The binder covers a surface of DNA polymerase III subunit beta, from an unclassified Treponema, made up largely of loops and flanked by short stretches of helix and strand. The sequence used here may represent a single domain of the protein.

Target sequence: MSAVQLSDKELTQVISAIRKLPQVERAVIFGSRAKGTSKRGSDVDIALFGDAVRRETVVELSNCLNEETVLPYSFDILDFAAIDNPDLIRHIERVGVLIYSKSDA

Starting binder, an 85-residue helical minibinder: PPRREITPEEKERLIATLEEYERLLRKYGDRNEELLYRVAEFIQRIIDTYPLDDPEFRRRMRRVVRLWRRLYRRLEERRERERRR

Folding the sequences together gives this model.
Amino acid sequence: MSAVQLSDKELTQVISAIRKLPQVERAVIFGSRAKGTSKRGSDVDIALFGDAVRRETVVELSNCLNEETVLPYSFDILDFAAIDNPDLIRHIERVGVLIYSKSDA
Amino acid sequence: PPRREITPEEKERLIATLEEYERLLRKYGDRNEELLYRVAEFIQRIIDTYPLDDPEFRRRMRRVVRLWRRLYRRLEERRERERRR
């Protein structure tokens, strides 16, 4: 089980979906899975980074992960640049686990 | 990590189990939280154990997971309402 409490095969599918979106420069998982407090929960929170990330990018990834994959999770996708809640921004910066970087691909 | 080829017999058994879970989810999934976790754990084990390149098998899994995800979101909404009371 990875640091974000997803198996390697599950994480690979998430990364493959993100890689299809050239607007995304980096992606992190945050929330209860990043903190290791997820018990039997099935929520996965992902924040996207990139100057070209837009609402359409978020919707497309959400549709891919939540409708097309066989992953038994509920995925919530956010555009980091569009977040205006400072507590959420600090949370993501503090506990977010990098799962994808376009420059490393 | 090793990928095992799925035999025709394993495929038939897994599809039958997926169909049974789909039936149970439709009948009880809106009020049986343990069923939701059991189905998710079954799907997770399949993902970890078998290749997912068979289109029929993948289609059957996707159908179950879509139903599961809809029911899981309803459960979350209910829990939020009850916490506010």

All structures here are computed models, and all binding outcomes are predictions drawn from them rather than measurements. Each variant is compared with the parent sequence, meaning the best design so far. Mutations always refer to the binder.

The first variant combines M61L and Y72F in helix 3. M61 rests against target V70, while Y72 lies against target S42, D43 and S74 and hydrogen-bonds to the S42 backbone. Predicted binding goes down. Both replacements keep their packing partners, but phenylalanine has no hydroxyl to make the hydrogen bond. That loss may be responsible, although M61L could also contribute.

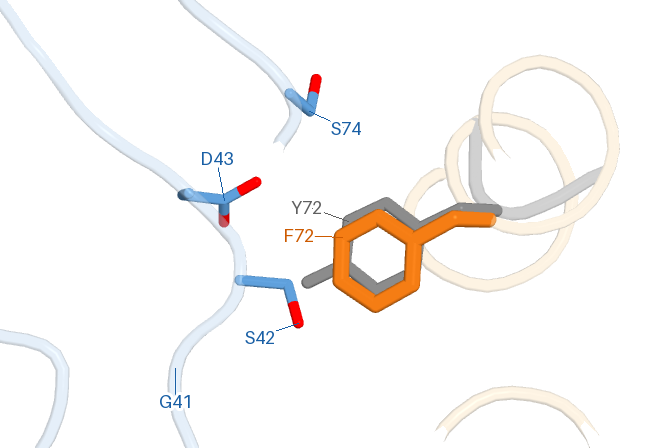
Y72F beside target S42, D43 and S74, with the old side chain gray, the new one orange and target residues blue. Dashes in these pictures mark polar contacts in a single prediction; the text goes by what most predictions agree on, which may be fewer bonds.

R69A shortens a helix 3 arginine that hydrogen-bonds to the backbone of target N66, L71 and Y73 and touches N66 and S74. The modeled interaction loses a great deal of strength against the parent sequence, and no reliable pose emerges. Arginine can donate hydrogen bonds to several carbonyls at once, so alanine probably removes an anchor.

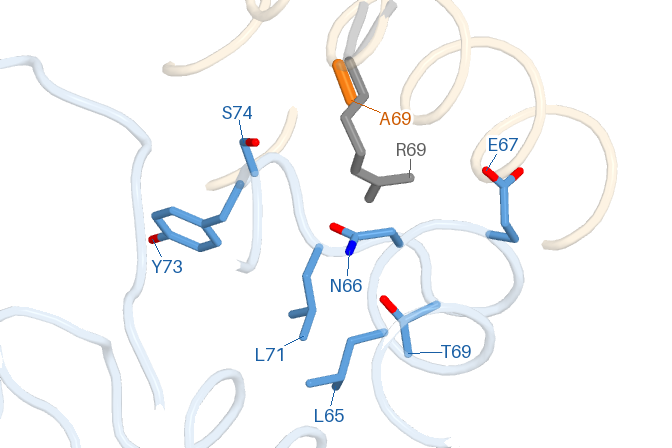
R69A, laid onto the parent pose, with target N66, L71 and Y73.

R62K and W68L come together in helix 3. R62 hydrogen-bonds to the backbone of target E68, and W68 lies against target S42, P72 and Y73. For this variant, predicted binding deteriorates sharply, and the binder's placement is uncertain. Leucine offers much less surface than tryptophan, a plausible cause, but the two mutations cannot be separated.

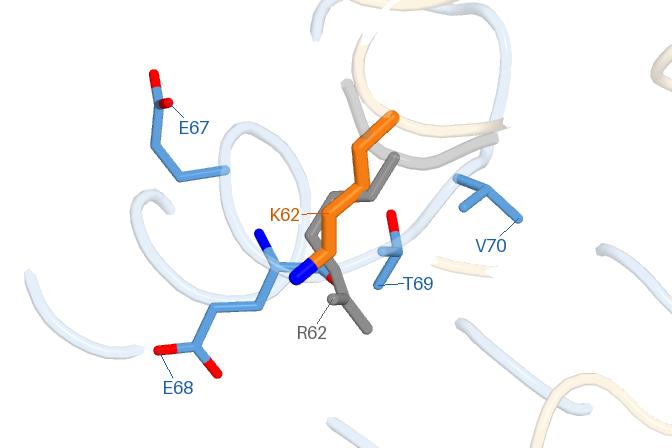
R62K near target E67, E68, T69 and V70.

A40S alters a helix 2 residue that grazes target P72, and V65I enlarges a helix 3 residue packed against target V70. This variant is predicted to be a weaker binder than the parent sequence. Without a dependable pose, it is unclear whether the added hydroxyl, the added bulk or both are at fault.

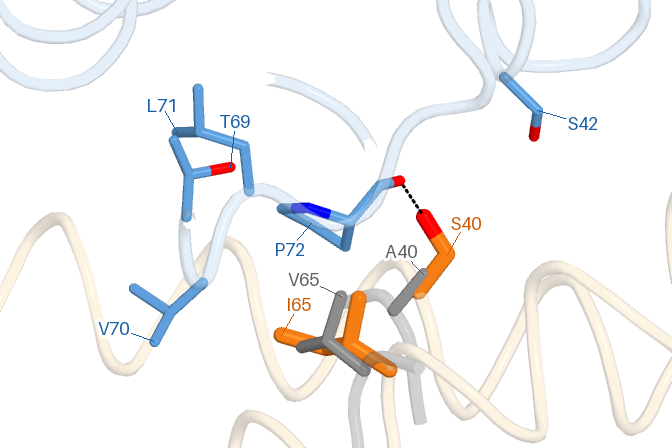
V65I and A40S with target V70, L71 and P72.

Q44T changes a helix 2 glutamine that leans on target P72 and hydrogen-bonds to target Y73. The mutation leaves the binder's predicted hold about as it was. Threonine instead touches and hydrogen-bonds to target E10, perhaps compensating for the contacts it gives up. The parent sequence keeps Q44.

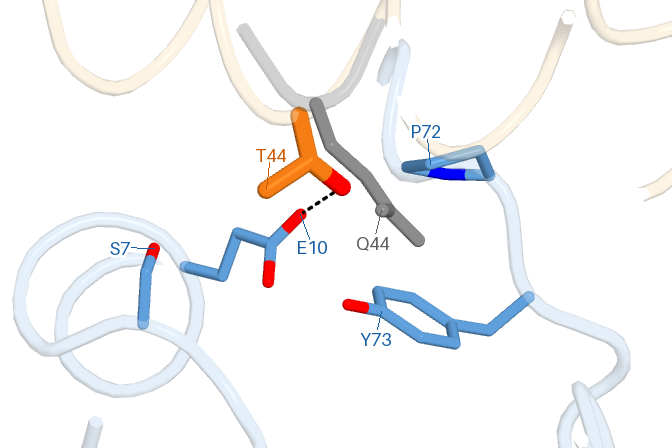
Q44T among target S7, E10, P72 and Y73.

E76R reverses a charge in helix 3, where the glutamate sits close to the similarly charged target D43. Predicted binding goes up. The arginine forms salt bridges with target D43 and D76 and a hydrogen bond to target S74. Replacing repulsion with attraction at this acidic patch is the likely reason, and E76R enters the parent sequence.

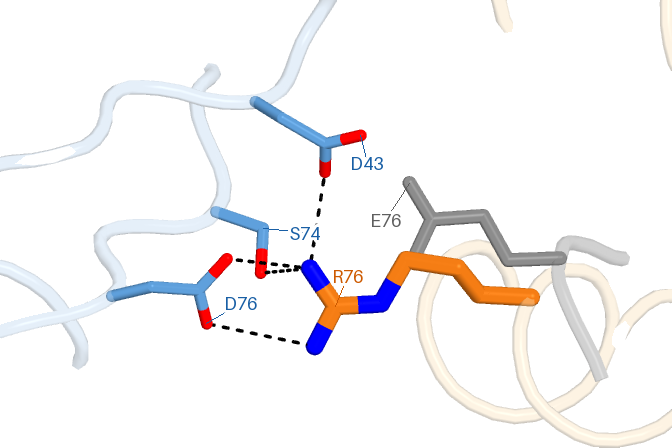
E76R with target D43, S74 and D76.

The next variant pairs A40P with R69K. In the updated parent model, A40 packs against target P72, and R69 hydrogen-bonds to the backbone of target L65, N66, T69, L71 and Y73. The computed interaction loses much of its strength. Proline still touches P72, but lysine keeps only the backbone bonds to L65 and N66. Positive charge alone seems a poor substitute for arginine's branched head, though proline may also distort helix 2.

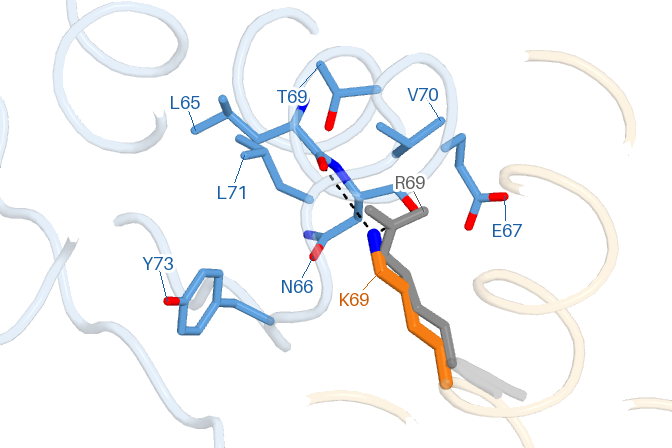
R69K with target L65, N66, T69, L71 and Y73.

R69N, made alone, puts a short polar side chain in place of the arginine that bonds to the target backbone between L65 and Y73. Predicted binding deteriorates severely, and the model finds no trustworthy pose. Asparagine can donate hydrogen bonds, but it is uncharged and probably too short to span these carbonyls.

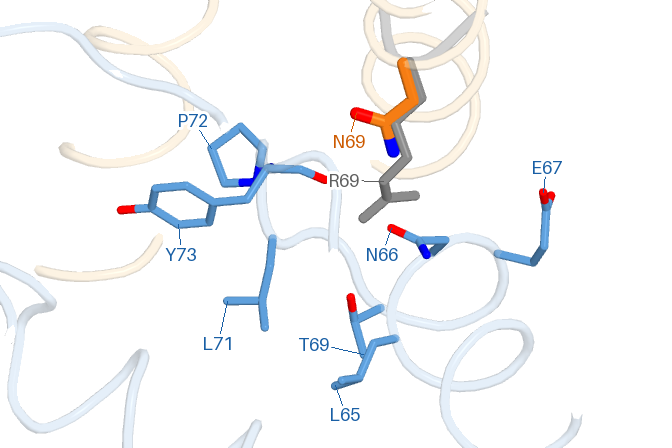
R69N, laid onto the parent pose, with target L65, N66, L71 and Y73.

E41F replaces a helix 2 glutamate that forms a salt bridge with target R40, while R58E changes a helix 3 residue that only brushes target V70. The resulting variant is expected to bind more weakly than the parent sequence. F41 finds no stable partner on the target, and E58 remains marginal. The lost salt bridge is a likely cost, although the charge reversal at 58 may matter too.

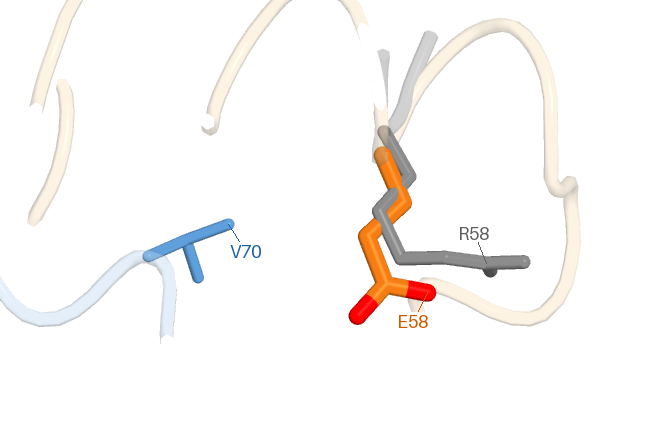
R58E near target V70.

R58V changes the same arginine at the edge of target V70, this time alone. It leaves the predicted hold tighter. Valine also hardly touches V70, so direct contact does not explain the gain. Elsewhere, binder R62 settles against target E68, R66 regains a salt bridge with target E67, and Y72 regains its bond to the target S42 backbone, suggesting an indirect effect. R58V is carried forward.

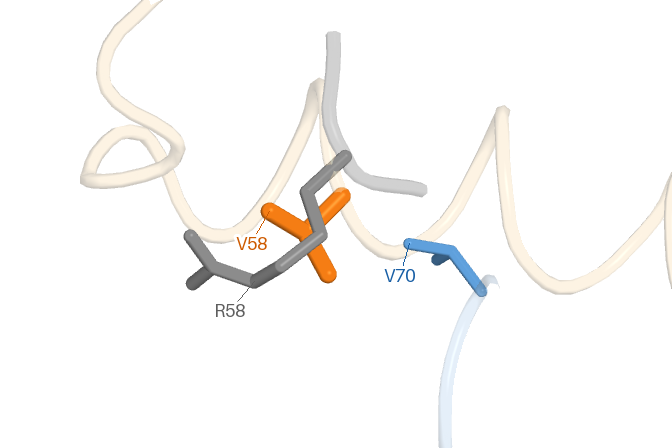
R58V near target V70.

A40G trims the alanine against target P72, and R73F replaces a helix 3 arginine that hydrogen-bonds to target S74 and the backbone of target F75. Predicted binding falls steeply, with no convincing pose. Glycine removes packing and tends to loosen helices, while phenylalanine cannot make arginine's hydrogen bonds. Either or both could account for the result.

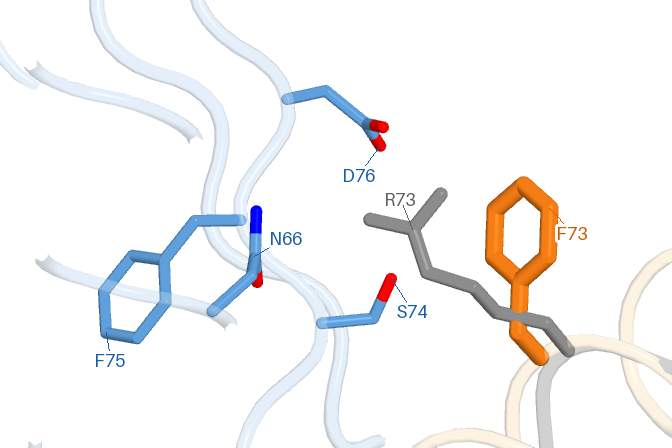
R73F, laid onto the parent pose, with target N66, S74, F75 and D76.

Q44W puts a large ring in place of the glutamine that contacts target P72 and Y73. The modeled interaction is far weaker than that of the parent sequence. Tryptophan keeps those contacts and adds target R40 and G41, but binder E34, Y37 and E41 all lose touch with R40, which now pairs with binder D48. The ring apparently displaces R40 from its partners, which the small threonine does not do.

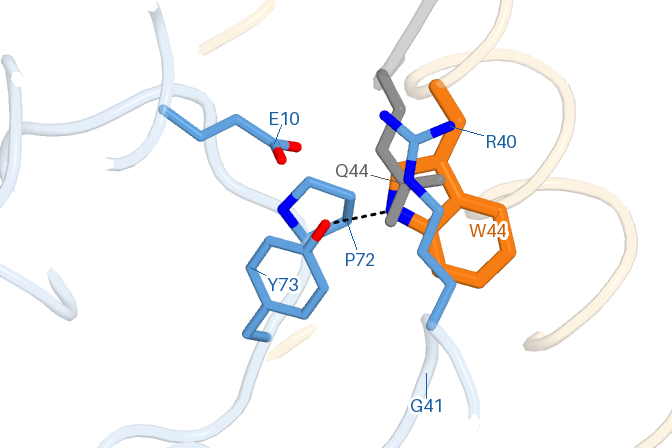
Q44W with target R40, G41, P72 and Y73.

V65I, at the contact with target V70, is now combined with R69L, at the arginine bonded to the backbone of target N66, L71 and Y73. Predicted binding deteriorates greatly, and the pose is unresolved. Leucine's side chain cannot hydrogen-bond, which fits the other substitutions at 69. The share due to V65I remains unknown.

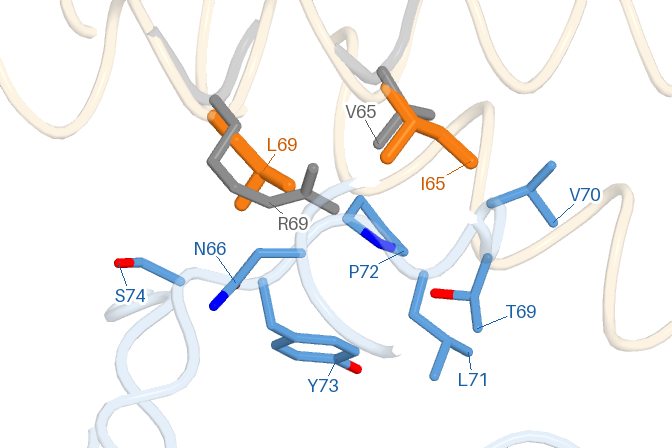
R69L and V65I, laid onto the parent pose, with target N66, V70, L71 and Y73.

R3S and R62L each replace an arginine. R3, in the N-terminal loop, lies against the positively charged target K9, while R62 touches target E68 and hydrogen-bonds to its backbone. This variant is predicted to be a stronger binder than the parent sequence. S3 scarcely reaches K9, whose new partner is the backbone of binder P1, and L62 packs against target T69 and V70. Relief of repulsion and added nonpolar packing may both help, and the two mutations are kept together.

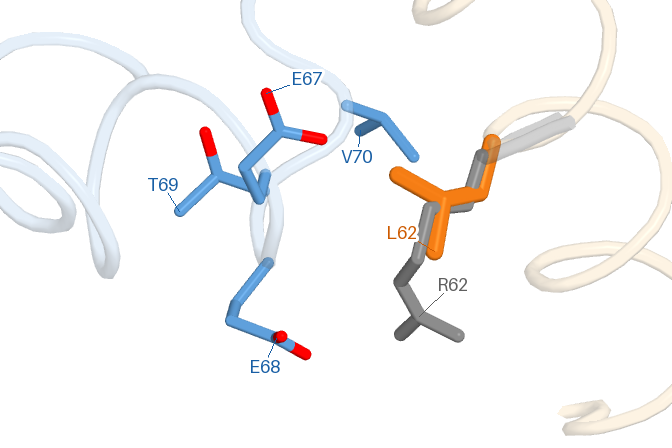
R62L with target E68, T69 and V70.

E41I, on its own, replaces the glutamate paired with target R40. It leaves the predicted hold much looser. The binder adopts a different pose, with I41 against target F30, D45, D76, L78 and L88. Together with the E41F variant, this suggests that the salt bridge helps position helix 2 and that nonpolar contacts do not replace it.

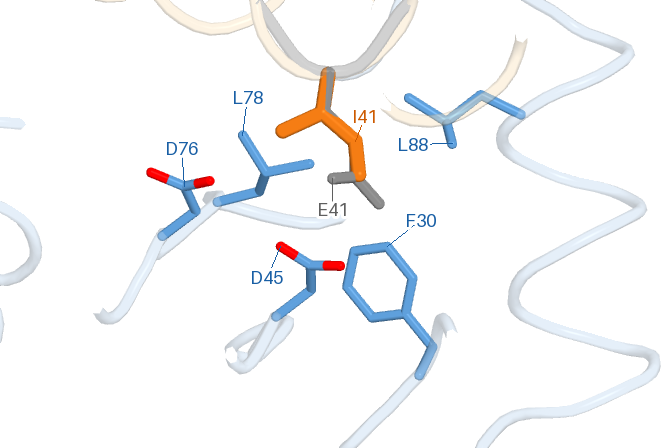
E41I with target F30, D45, D76, L78 and L88, the parent binder laid onto the variant's pose.

R79D reverses the charge of a helix 3 residue that has no persistent contact with the target. Predicted binding stays about where it was. Aspartate makes no lasting contact either, so the position probably lies outside the working interface. The mutation is not retained.

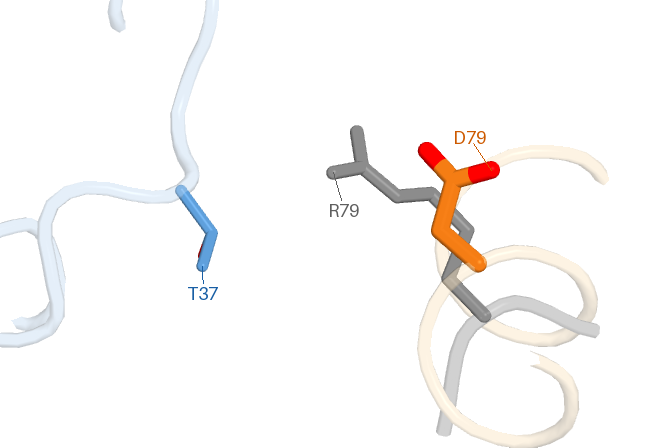
R79D with target T37.

R26E reverses a charge in helix 1, also without a regular partner on the target. The modeled interaction keeps roughly the strength of the parent sequence. E26 stays clear of the target, and small contact shifts elsewhere have no evident net effect. The parent sequence keeps R26.

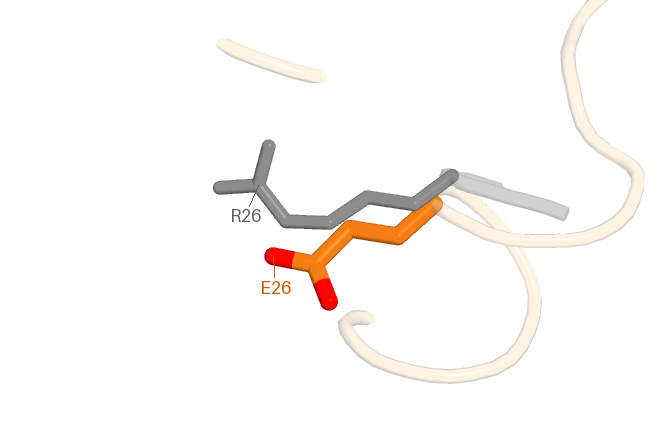
R26E, with no target residue close enough to be drawn.

The best design overall carries R3S, R58V, R62L and E76R. It has a confidently modeled interface and is predicted to bind far better than the starting design.

Final sequence: PPSREITPEEKERLIATLEEYERLLRKYGDRNEELLYRVAEFIQRIIDTYPLDDPEFVRRMLRVVRLWRRLYRRLRERRERERRR

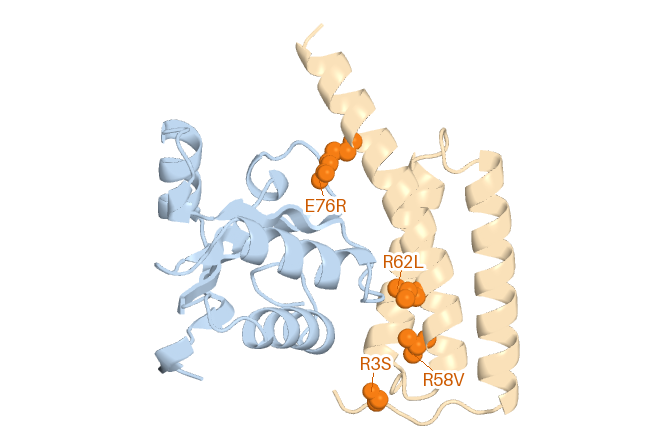
The whole final complex, with the target pale blue, the binder pale orange and side chains that differ from the start as orange spheres.

Against this target, the predictions favor a nonpolar center surrounded by well-matched polar groups. Binder A40, I43, I47, M61, L62, V65 and W68 cover the target loop around V70, L71 and P72. The clearest preference is for arginine at binder position 69, bonded to that region's exposed backbone, since every variant replacing it is predicted to bind far more weakly. Arginine at 76 suits target D43 and D76, while glutamate at 41, alongside E34 and Y37, suits target R40. Position 44 accepts glutamine or threonine, and valine is favored over arginine at 58.

Keeping A40, M61, V65, W68, Y72 and R73 is prudent, although the evidence comes only from paired mutations, as does the support for S3 and L62. Binder positions 26 and 79 tolerate charge reversal. The models argue against tryptophan's bulk at 44, a nonpolar residue at 41, a negative charge facing target D43 and, more tentatively, a positive charge beside target K9.